Editing a minibinder against a putative dioxygenase

The binder covers a mostly helical surface of its target, a putative dioxygenase. Several alanines and a leucine form a nonpolar patch there, with charged and polar side chains nearby.

Target sequence: MFSHVTVGVSDLARAGRFYDALLQPLGLRQRQTQPDGGPPSLCWVRAGTSLPRFFAYMPFNGRPPSPGNGAMVAFLAETSEQVDQAHAAGLAAGGSDEGAPGPRERYGPGYYGAYLRDPDGNKLHVVHRSGPAAAG

Starting binder, 67 residues: SRAEDDAEFAAFMEAFKGLSPRQQTLALKAFAGYYADQGNPRWVELGKQTMRETLGMSDAEIKRLLQ

The predicted pose of the binder on its target:
Amino acid sequence: MFSHVTVGVSDLARAGRFYDALLQPLGLRQRQTQPDGGPPSLCWVRAGTSLPRFFAYMPFNGRPPSPGNGAMVAFLAETSEQVDQAHAAGLAAGGSDEGAPGPRERYGPGYYGAYLRDPDGNKLHVVHRSGPAAAG
Amino acid sequence: SRAEDDAEFAAFMEAFKGLSPRQQTLALKAFAGYYADQGNPRWVELGKQTMRETLGMSDAEIKRLLQ
């Protein structure tokens, strides 16, 4: 479905520490990027894969990033424990809490998720889908 | 450098202190795993010390958590 998803950040080293901490429990690892003449960036993939990719990048026009109102990237977790770990790690790495891990009953059984923002205010979701939620 | 590692750990500890005890255990597990993969034994030892002294974890509990 996706080739990649990109969020804007104001400090690559800070974003690198945050997303490394957030995404490591989910089995995502930094991918070495090739210089391409575009803005400086960092990239994560599932270990052993090439796609899809998640990028954090310094905006091309050199201006500060602006989190989109209503935009949210949702990362898929393989277990509810990974949701708990990613959320806690993200908070310790400079993120802010937007919803503690737990069942999200309005979305039906088997939907377990957490919400946070990265240090630049980009809203993030981490979700485990089991049973009916995996189908739908 | 050692000075950069100390500053980074201090920032981690500042955010960490605001977490619940369960979140603290989870964050330490995630960070210890990450820094062990980077080959940073100082960070791993600081994490273990925090588990013992701040969270009261036994050596057996720490070993189980990190394995």

The binder meets this surface with its first helix (Glu8, Phe12, Ala15), a loop (Leu19) and its second helix (Arg22, Gln23, Leu26, Ala27, Phe31, Tyr34). All structures and binding effects described here are computed, not measured. Each round tests one edit against the baseline, meaning the best design so far.

1. What does E8D do to binding, given that the binder's Glu8 forms a salt bridge with target Arg17? Result: Predicted binding is about the same, and the baseline stays. Asp8 still touches Arg17 and keeps the salt bridge, which suggests that either length of acidic side chain can reach this flexible partner.

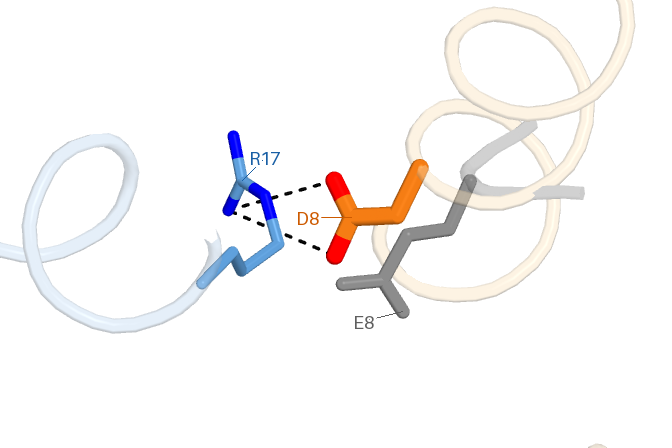
E8D is shown with the old side chain in gray, the new one in orange and target Arg17 in blue. Each close-up shows one of several predicted models, with close polar atoms joined by dashes; only those that persist from model to model count as bonds in the text.

2. Leu26, on the binder's second helix, rests against target Asp84 and Gln85. How does L26S, which makes it small and polar, fare? Result: The edit is predicted to leave binding much as it is, and is not kept. Ser26 touches the same pair. Binder Ala30 gains contact with Gln85, while binder Gln23 and Phe31 lose target Ala88 and Ala93, respectively, so the changes may offset one another.

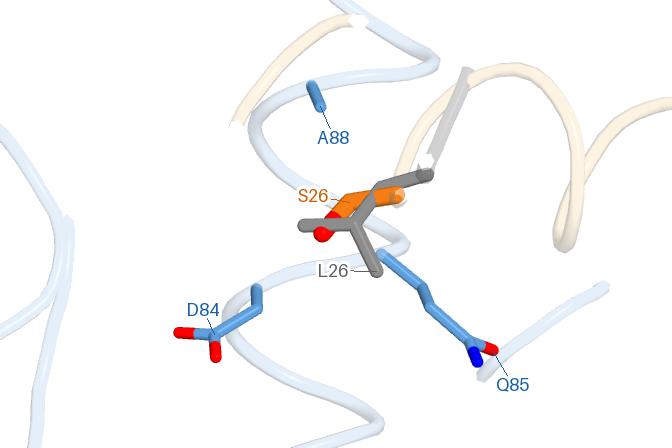
L26S is shown with target Asp84, Gln85 and Ala88.

3. What follows when R22F puts an aromatic ring in place of the binder's Arg22, which forms a salt bridge with target Asp84? Result: This is predicted to weaken binding, so Arg22 stays. The variant cannot be placed reliably on the target. A likely cause is that phenylalanine offers no positive charge to pair with the aspartate.

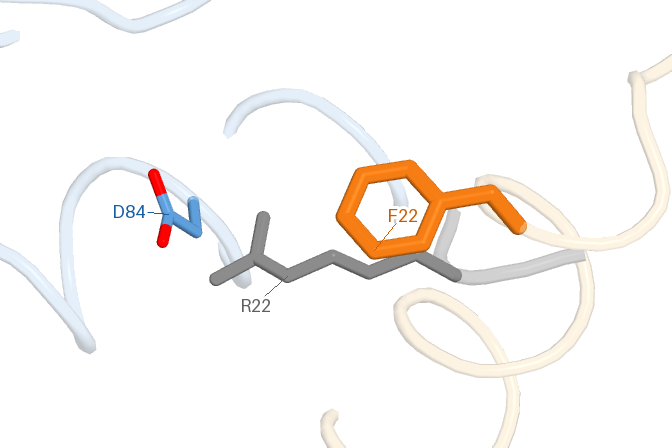
R22F appears beside target Asp84.

4. The binder's loop residue Leu19 lies against target Leu91. What is the effect of L19F, which is still nonpolar but larger? Result: The edit is predicted to weaken binding greatly and is dropped. No dependable bound arrangement emerges, so the new contacts are unknown. The broad, rigid ring may fit poorly where leucine sits.

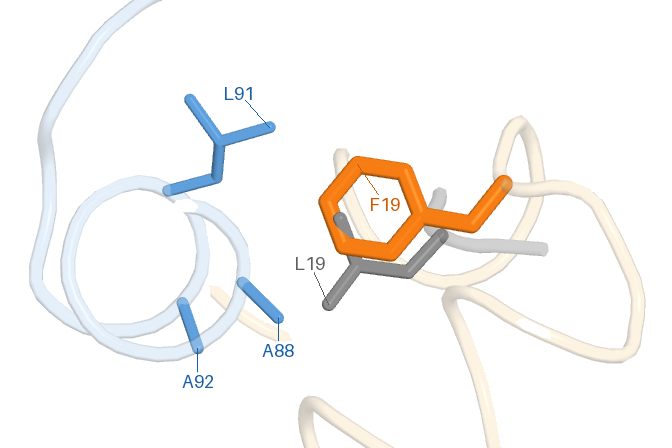
L19F is drawn with target Ala88, Leu91 and Ala92.

5. Does it matter if F31Y adds a hydroxyl to the binder's Phe31, whose ring touches target Ala21, Ala89, Ala92 and Ala93? Result: Little change in binding is predicted, and Phe31 remains. Tyr31 keeps Ala21 and Ala93 but loses the others, hinting that those lost contacts contribute little.

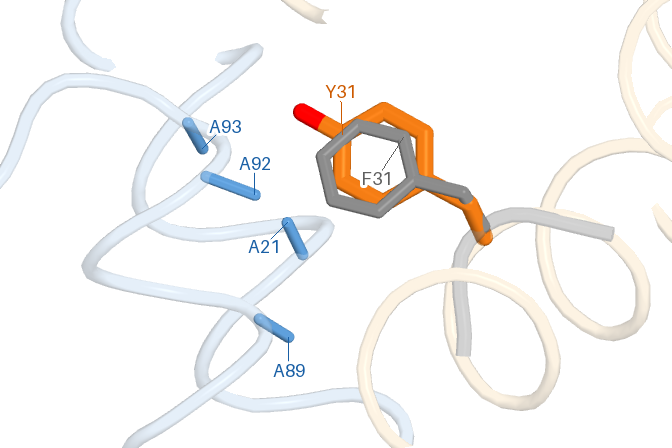
F31Y is shown among target Ala21, Ala89, Ala92 and Ala93.

6. What if L26A trims the binder's Leu26, next to target Asp84 and Gln85, to a methyl group? Result: Computed binding holds level, leaving the baseline unchanged. Ala26 touches both residues, and the surrounding contacts rearrange just as they do with serine. Leucine's bulk seems dispensable beside this polar pair.

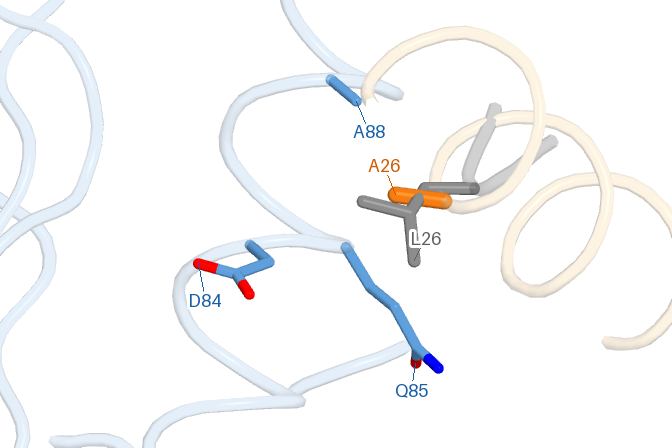
L26A appears with target Asp84, Gln85 and Ala88.

7. Ala15, on the binder's first helix, touches target Ala92. How does the design respond when A15N introduces an amide? Result: The edit is predicted to strengthen binding and enters the baseline. Asn15 keeps the contact and adds a hydrogen bond to the backbone of Ala92, a residue that binder Leu19 now also reaches. The new bond probably helps: an alanine side chain cannot form hydrogen bonds, but its backbone can.

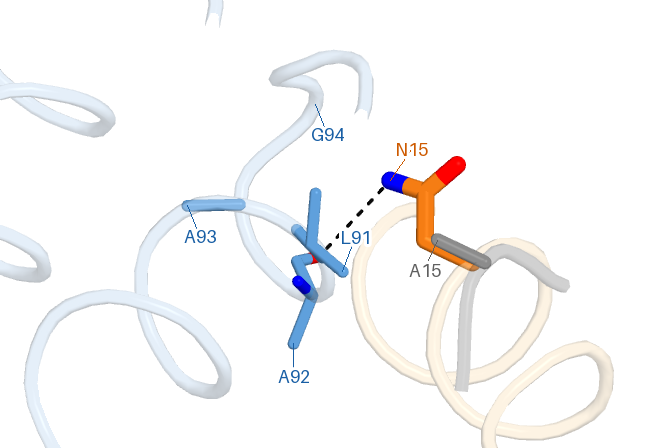
A15N is drawn with target Leu91, Ala92, Ala93 and Gly94.

8. The binder's Tyr34 hydrogen-bonds to target Asp20 in the starting design, but in the present baseline it only grazes target Gln24. What does Y34L bring? Result: Leucine is predicted to strengthen binding, and it is carried forward with Asn15. Leu34 settles against Asp20 and Gln24. It may fit the carbon portions of these polar side chains better than the longer tyrosine does.

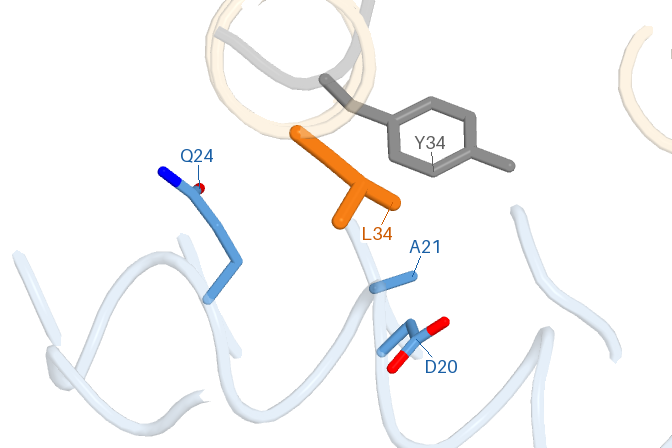
Y34L is shown with target Asp20, Ala21 and Gln24.

9. In this baseline, the binder's Asp37 forms a salt bridge from the second helix to Arg29, on a target strand. Does lengthening it through D37E make a difference? Result: Binding is predicted to stay about level, so Asp37 is retained. Glu37 makes the same bridge, suggesting that the pairing tolerates either length.

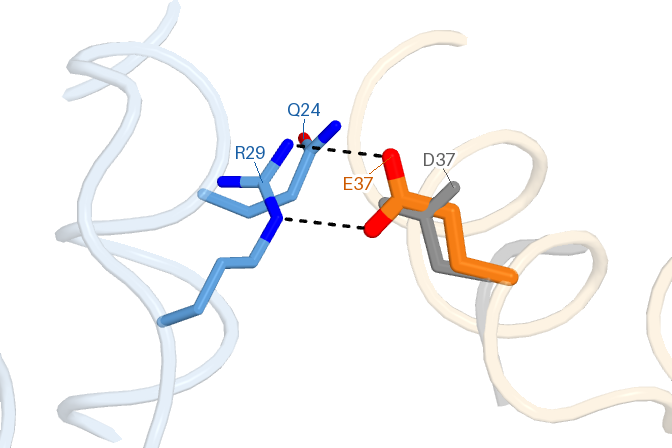
D37E appears beside target Gln24 and Arg29.

10. What happens when L19A shortens the binder's Leu19, now in contact with target Leu91 and Ala92? Result: The smaller residue is predicted to weaken binding sharply, and Leu19 stays. The variant's position on the target is uncertain. Since phenylalanine also fares badly, the loop seems to need leucine's size and shape as well as its nonpolar character.

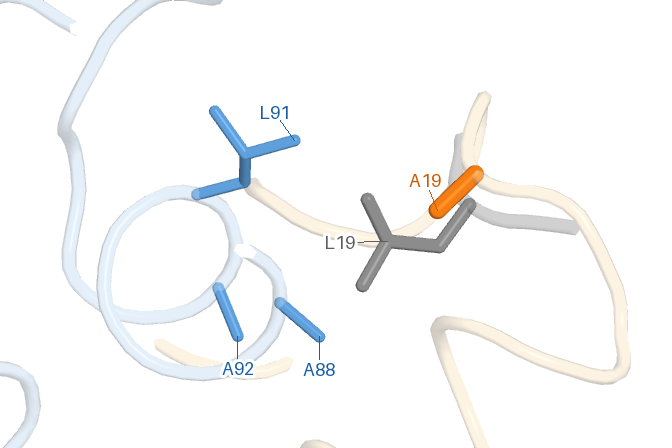
L19A is laid onto the earlier design's pose, with target Ala88, Leu91 and Ala92.

11. Gln23, early in the binder's second helix, leans on target Ala88. How does the nonpolar replacement Q23L compare? Result: It is predicted to weaken binding and is set aside. Leu23 still touches Ala88, binder Leu26 trades target Gln85 for Ala88, and binder Asp37 gains a hydrogen bond to target Gln24. These contacts do not readily explain the decline.

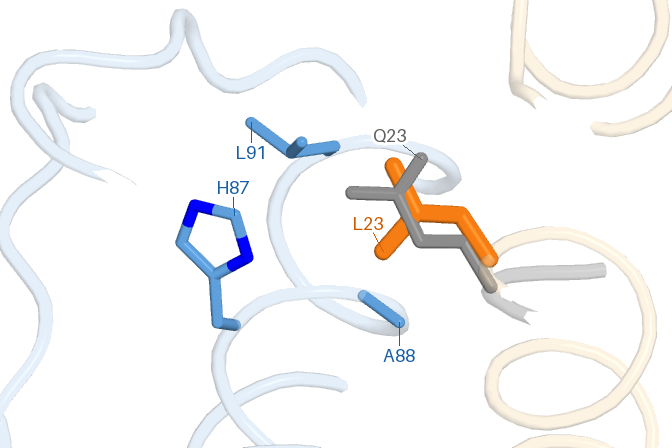
Q23L is drawn with target His87, Ala88 and Leu91.

12. Trp43, on the binder's third helix, makes no consistent contact with the target. What comes of W43M? Result: The edit is predicted to strengthen binding greatly and joins the baseline. Met43 has no lasting target contact either. Binder Ala30 takes over from Leu26 at target Gln85, binder Asp37 gains a hydrogen bond to target Gln24, and binder Phe31 loses target Ala21 and Ala89. The slimmer side chain may let the binder's helices settle differently, but the contacts alone do not account for so large a gain.

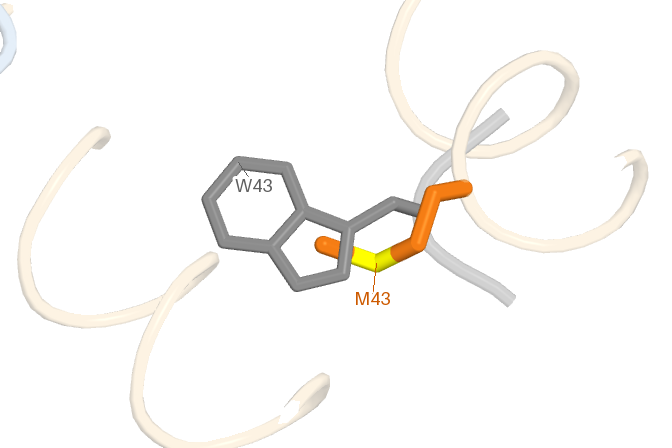
W43M is shown with no target residue close enough to be drawn.

13. What does G33S do at the binder's Gly33, a second-helix residue that just brushes target Gln24? Result: No appreciable change in binding is predicted, and Gly33 remains. Ser33 likewise only skims Gln24, while binder Leu19 loses target Ala92. The position is probably too peripheral for a small side chain to matter.

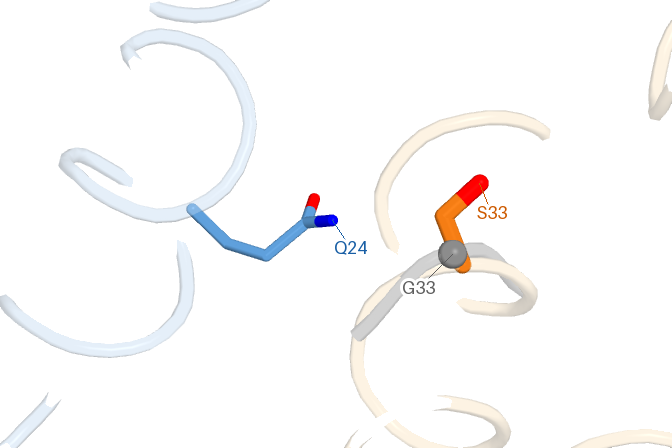
G33S appears beside target Gln24.

14. Ala27, in the binder's second helix, sits against target Ala88. How does the longer, flexible side chain of A27M fare? Result: Methionine is predicted to weaken binding and is not kept. Met27 reaches target Leu91 and Ala92, and the binder shifts. Its Glu8 loses target Arg17, while its Asn15 touches Leu91 and swaps the Ala92 hydrogen bond for bonds to the backbone of target Gly95 and Asp97. The added bulk seems to push the binder out of place.

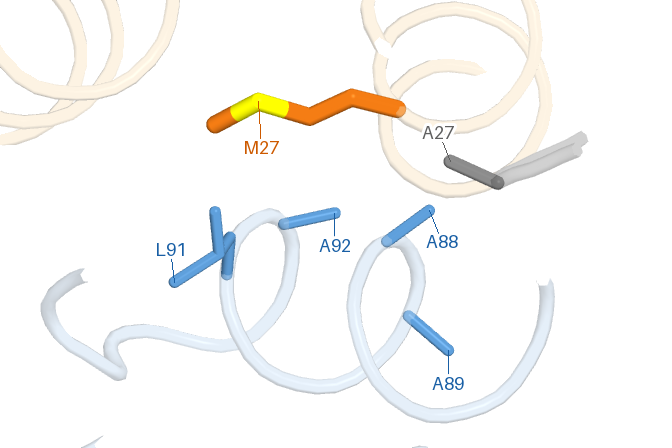
A27M is shown with target Ala88, Ala89, Leu91 and Ala92.

15. What if Q23M replaces the binder's Gln23, which touches target Ala88, with an unbranched nonpolar chain? Result: Predicted binding is comparable, so Gln23 stays. The binder moves, bringing Met23 to target Asp84 and Pro101. Binder Glu8 loses target Arg17 and binder Asn15 loses its hydrogen bond, but binder Phe12 and Asn15 gain target Leu91, and Asn15 also meets target Ser96. Flexible methionine may allow compensating contacts that branched leucine does not.

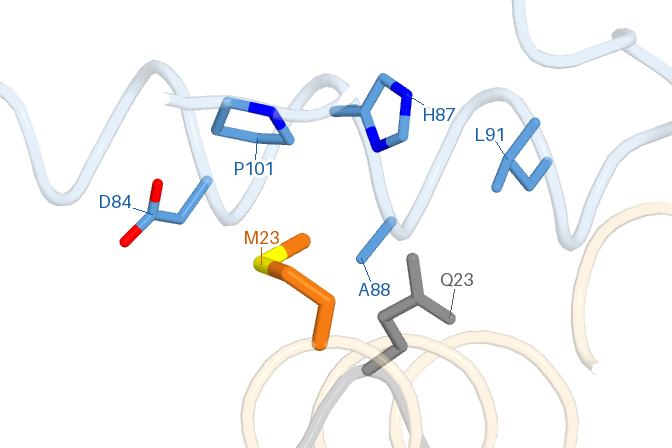
Q23M is drawn with target Asp84, His87, Ala88, Leu91 and Pro101.

16. How does A27F affect binding, with a ring replacing the methyl that the binder's Ala27 presents to target Ala88? Result: The ring is predicted to weaken binding, and the baseline stands. Phe27 touches target Ala89 and Ala92, and binder Phe12 gains target Arg17, Ala21 and Ala93. However, binder Glu8 loses its salt bridge and binder Ala30 leaves target Gln85. As with methionine, crowding is a plausible cause.

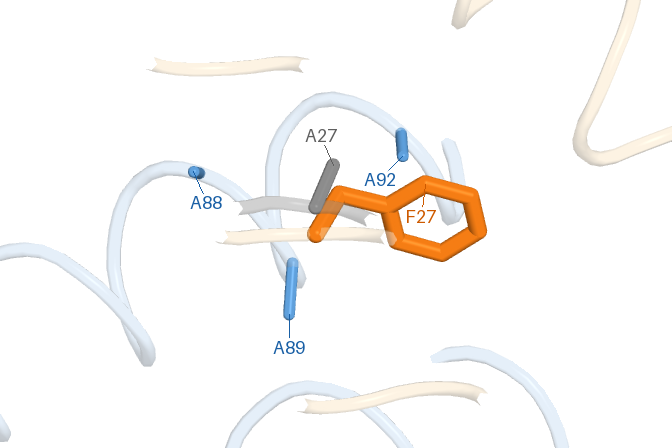
A27F appears with target Ala88, Ala89 and Ala92.

17. What about A27K, which puts a positive charge where the binder's Ala27 meets target Ala88? Result: Lysine is predicted to weaken binding severely, so Ala27 stays. No trustworthy placement of the binder is found. Lysine probably combines the crowding of the other large residues with the cost of burying a charge against nonpolar surface.

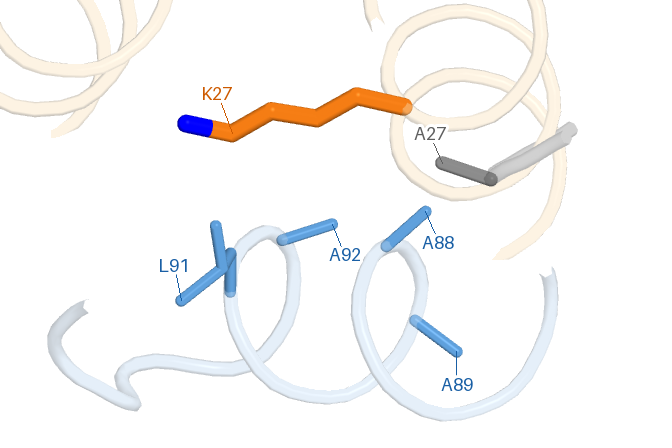
A27K is shown with target Ala88, Ala89, Leu91 and Ala92.

18. The binder's Asp37 now hydrogen-bonds to target Gln24 as well as pairing with target Arg29. What does D37E do in this setting? Result: Predicted binding is again essentially unchanged, and the edit is not kept. Glu37 preserves both interactions, so either acid appears to serve.

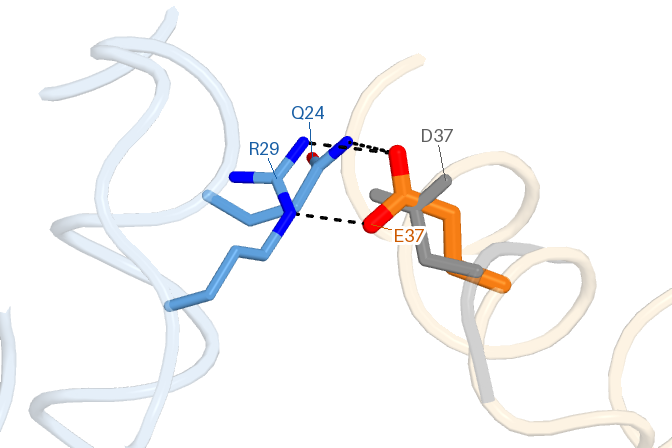
D37E is drawn with target Gln24 and Arg29.

The best design overall is the baseline from round 12. It carries A15N, Y34L and W43M, which together are predicted to strengthen binding greatly over the start, and its interface is modelled with confidence.

Final binder sequence: SRAEDDAEFAAFMENFKGLSPRQQTLALKAFAGLYADQGNPRMVELGKQTMRETLGMSDAEIKRLLQ

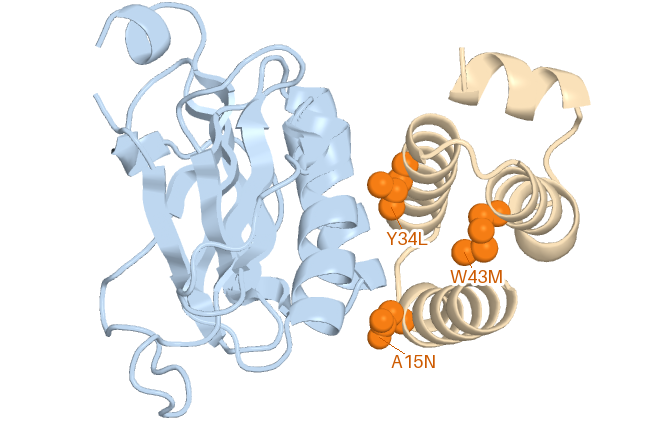
The whole final complex shows the target in pale blue and the binder in pale orange, with side chains that differ from the start as orange spheres.

Against this target, the predictions favor a close fit to the nonpolar patch around Ala88, Leu91 and Ala92. On the binder, that means leucine at 19, a small alanine at 27, and asparagine at 15 to hydrogen-bond with the target's backbone. Around that core, they favor binder Arg22 opposite target Asp84, and leucine over tyrosine at 34, against target Asp20 and Gln24. Methionine is strongly preferred to tryptophan at binder position 43, despite having no stable contact with the target.

Binder positions 8 and 37 pair with target Arg17 and Arg29 using either acid, while 26, 31 and 33 tolerate the replacements tried. Position 23 accepts glutamine or, with a shift of the binder, methionine. The predictions argue against leucine at 23, replacing the charge at 22 with a ring, and added bulk at 27. Above all, they disfavor lysine at 27 and a larger or smaller side chain at 19.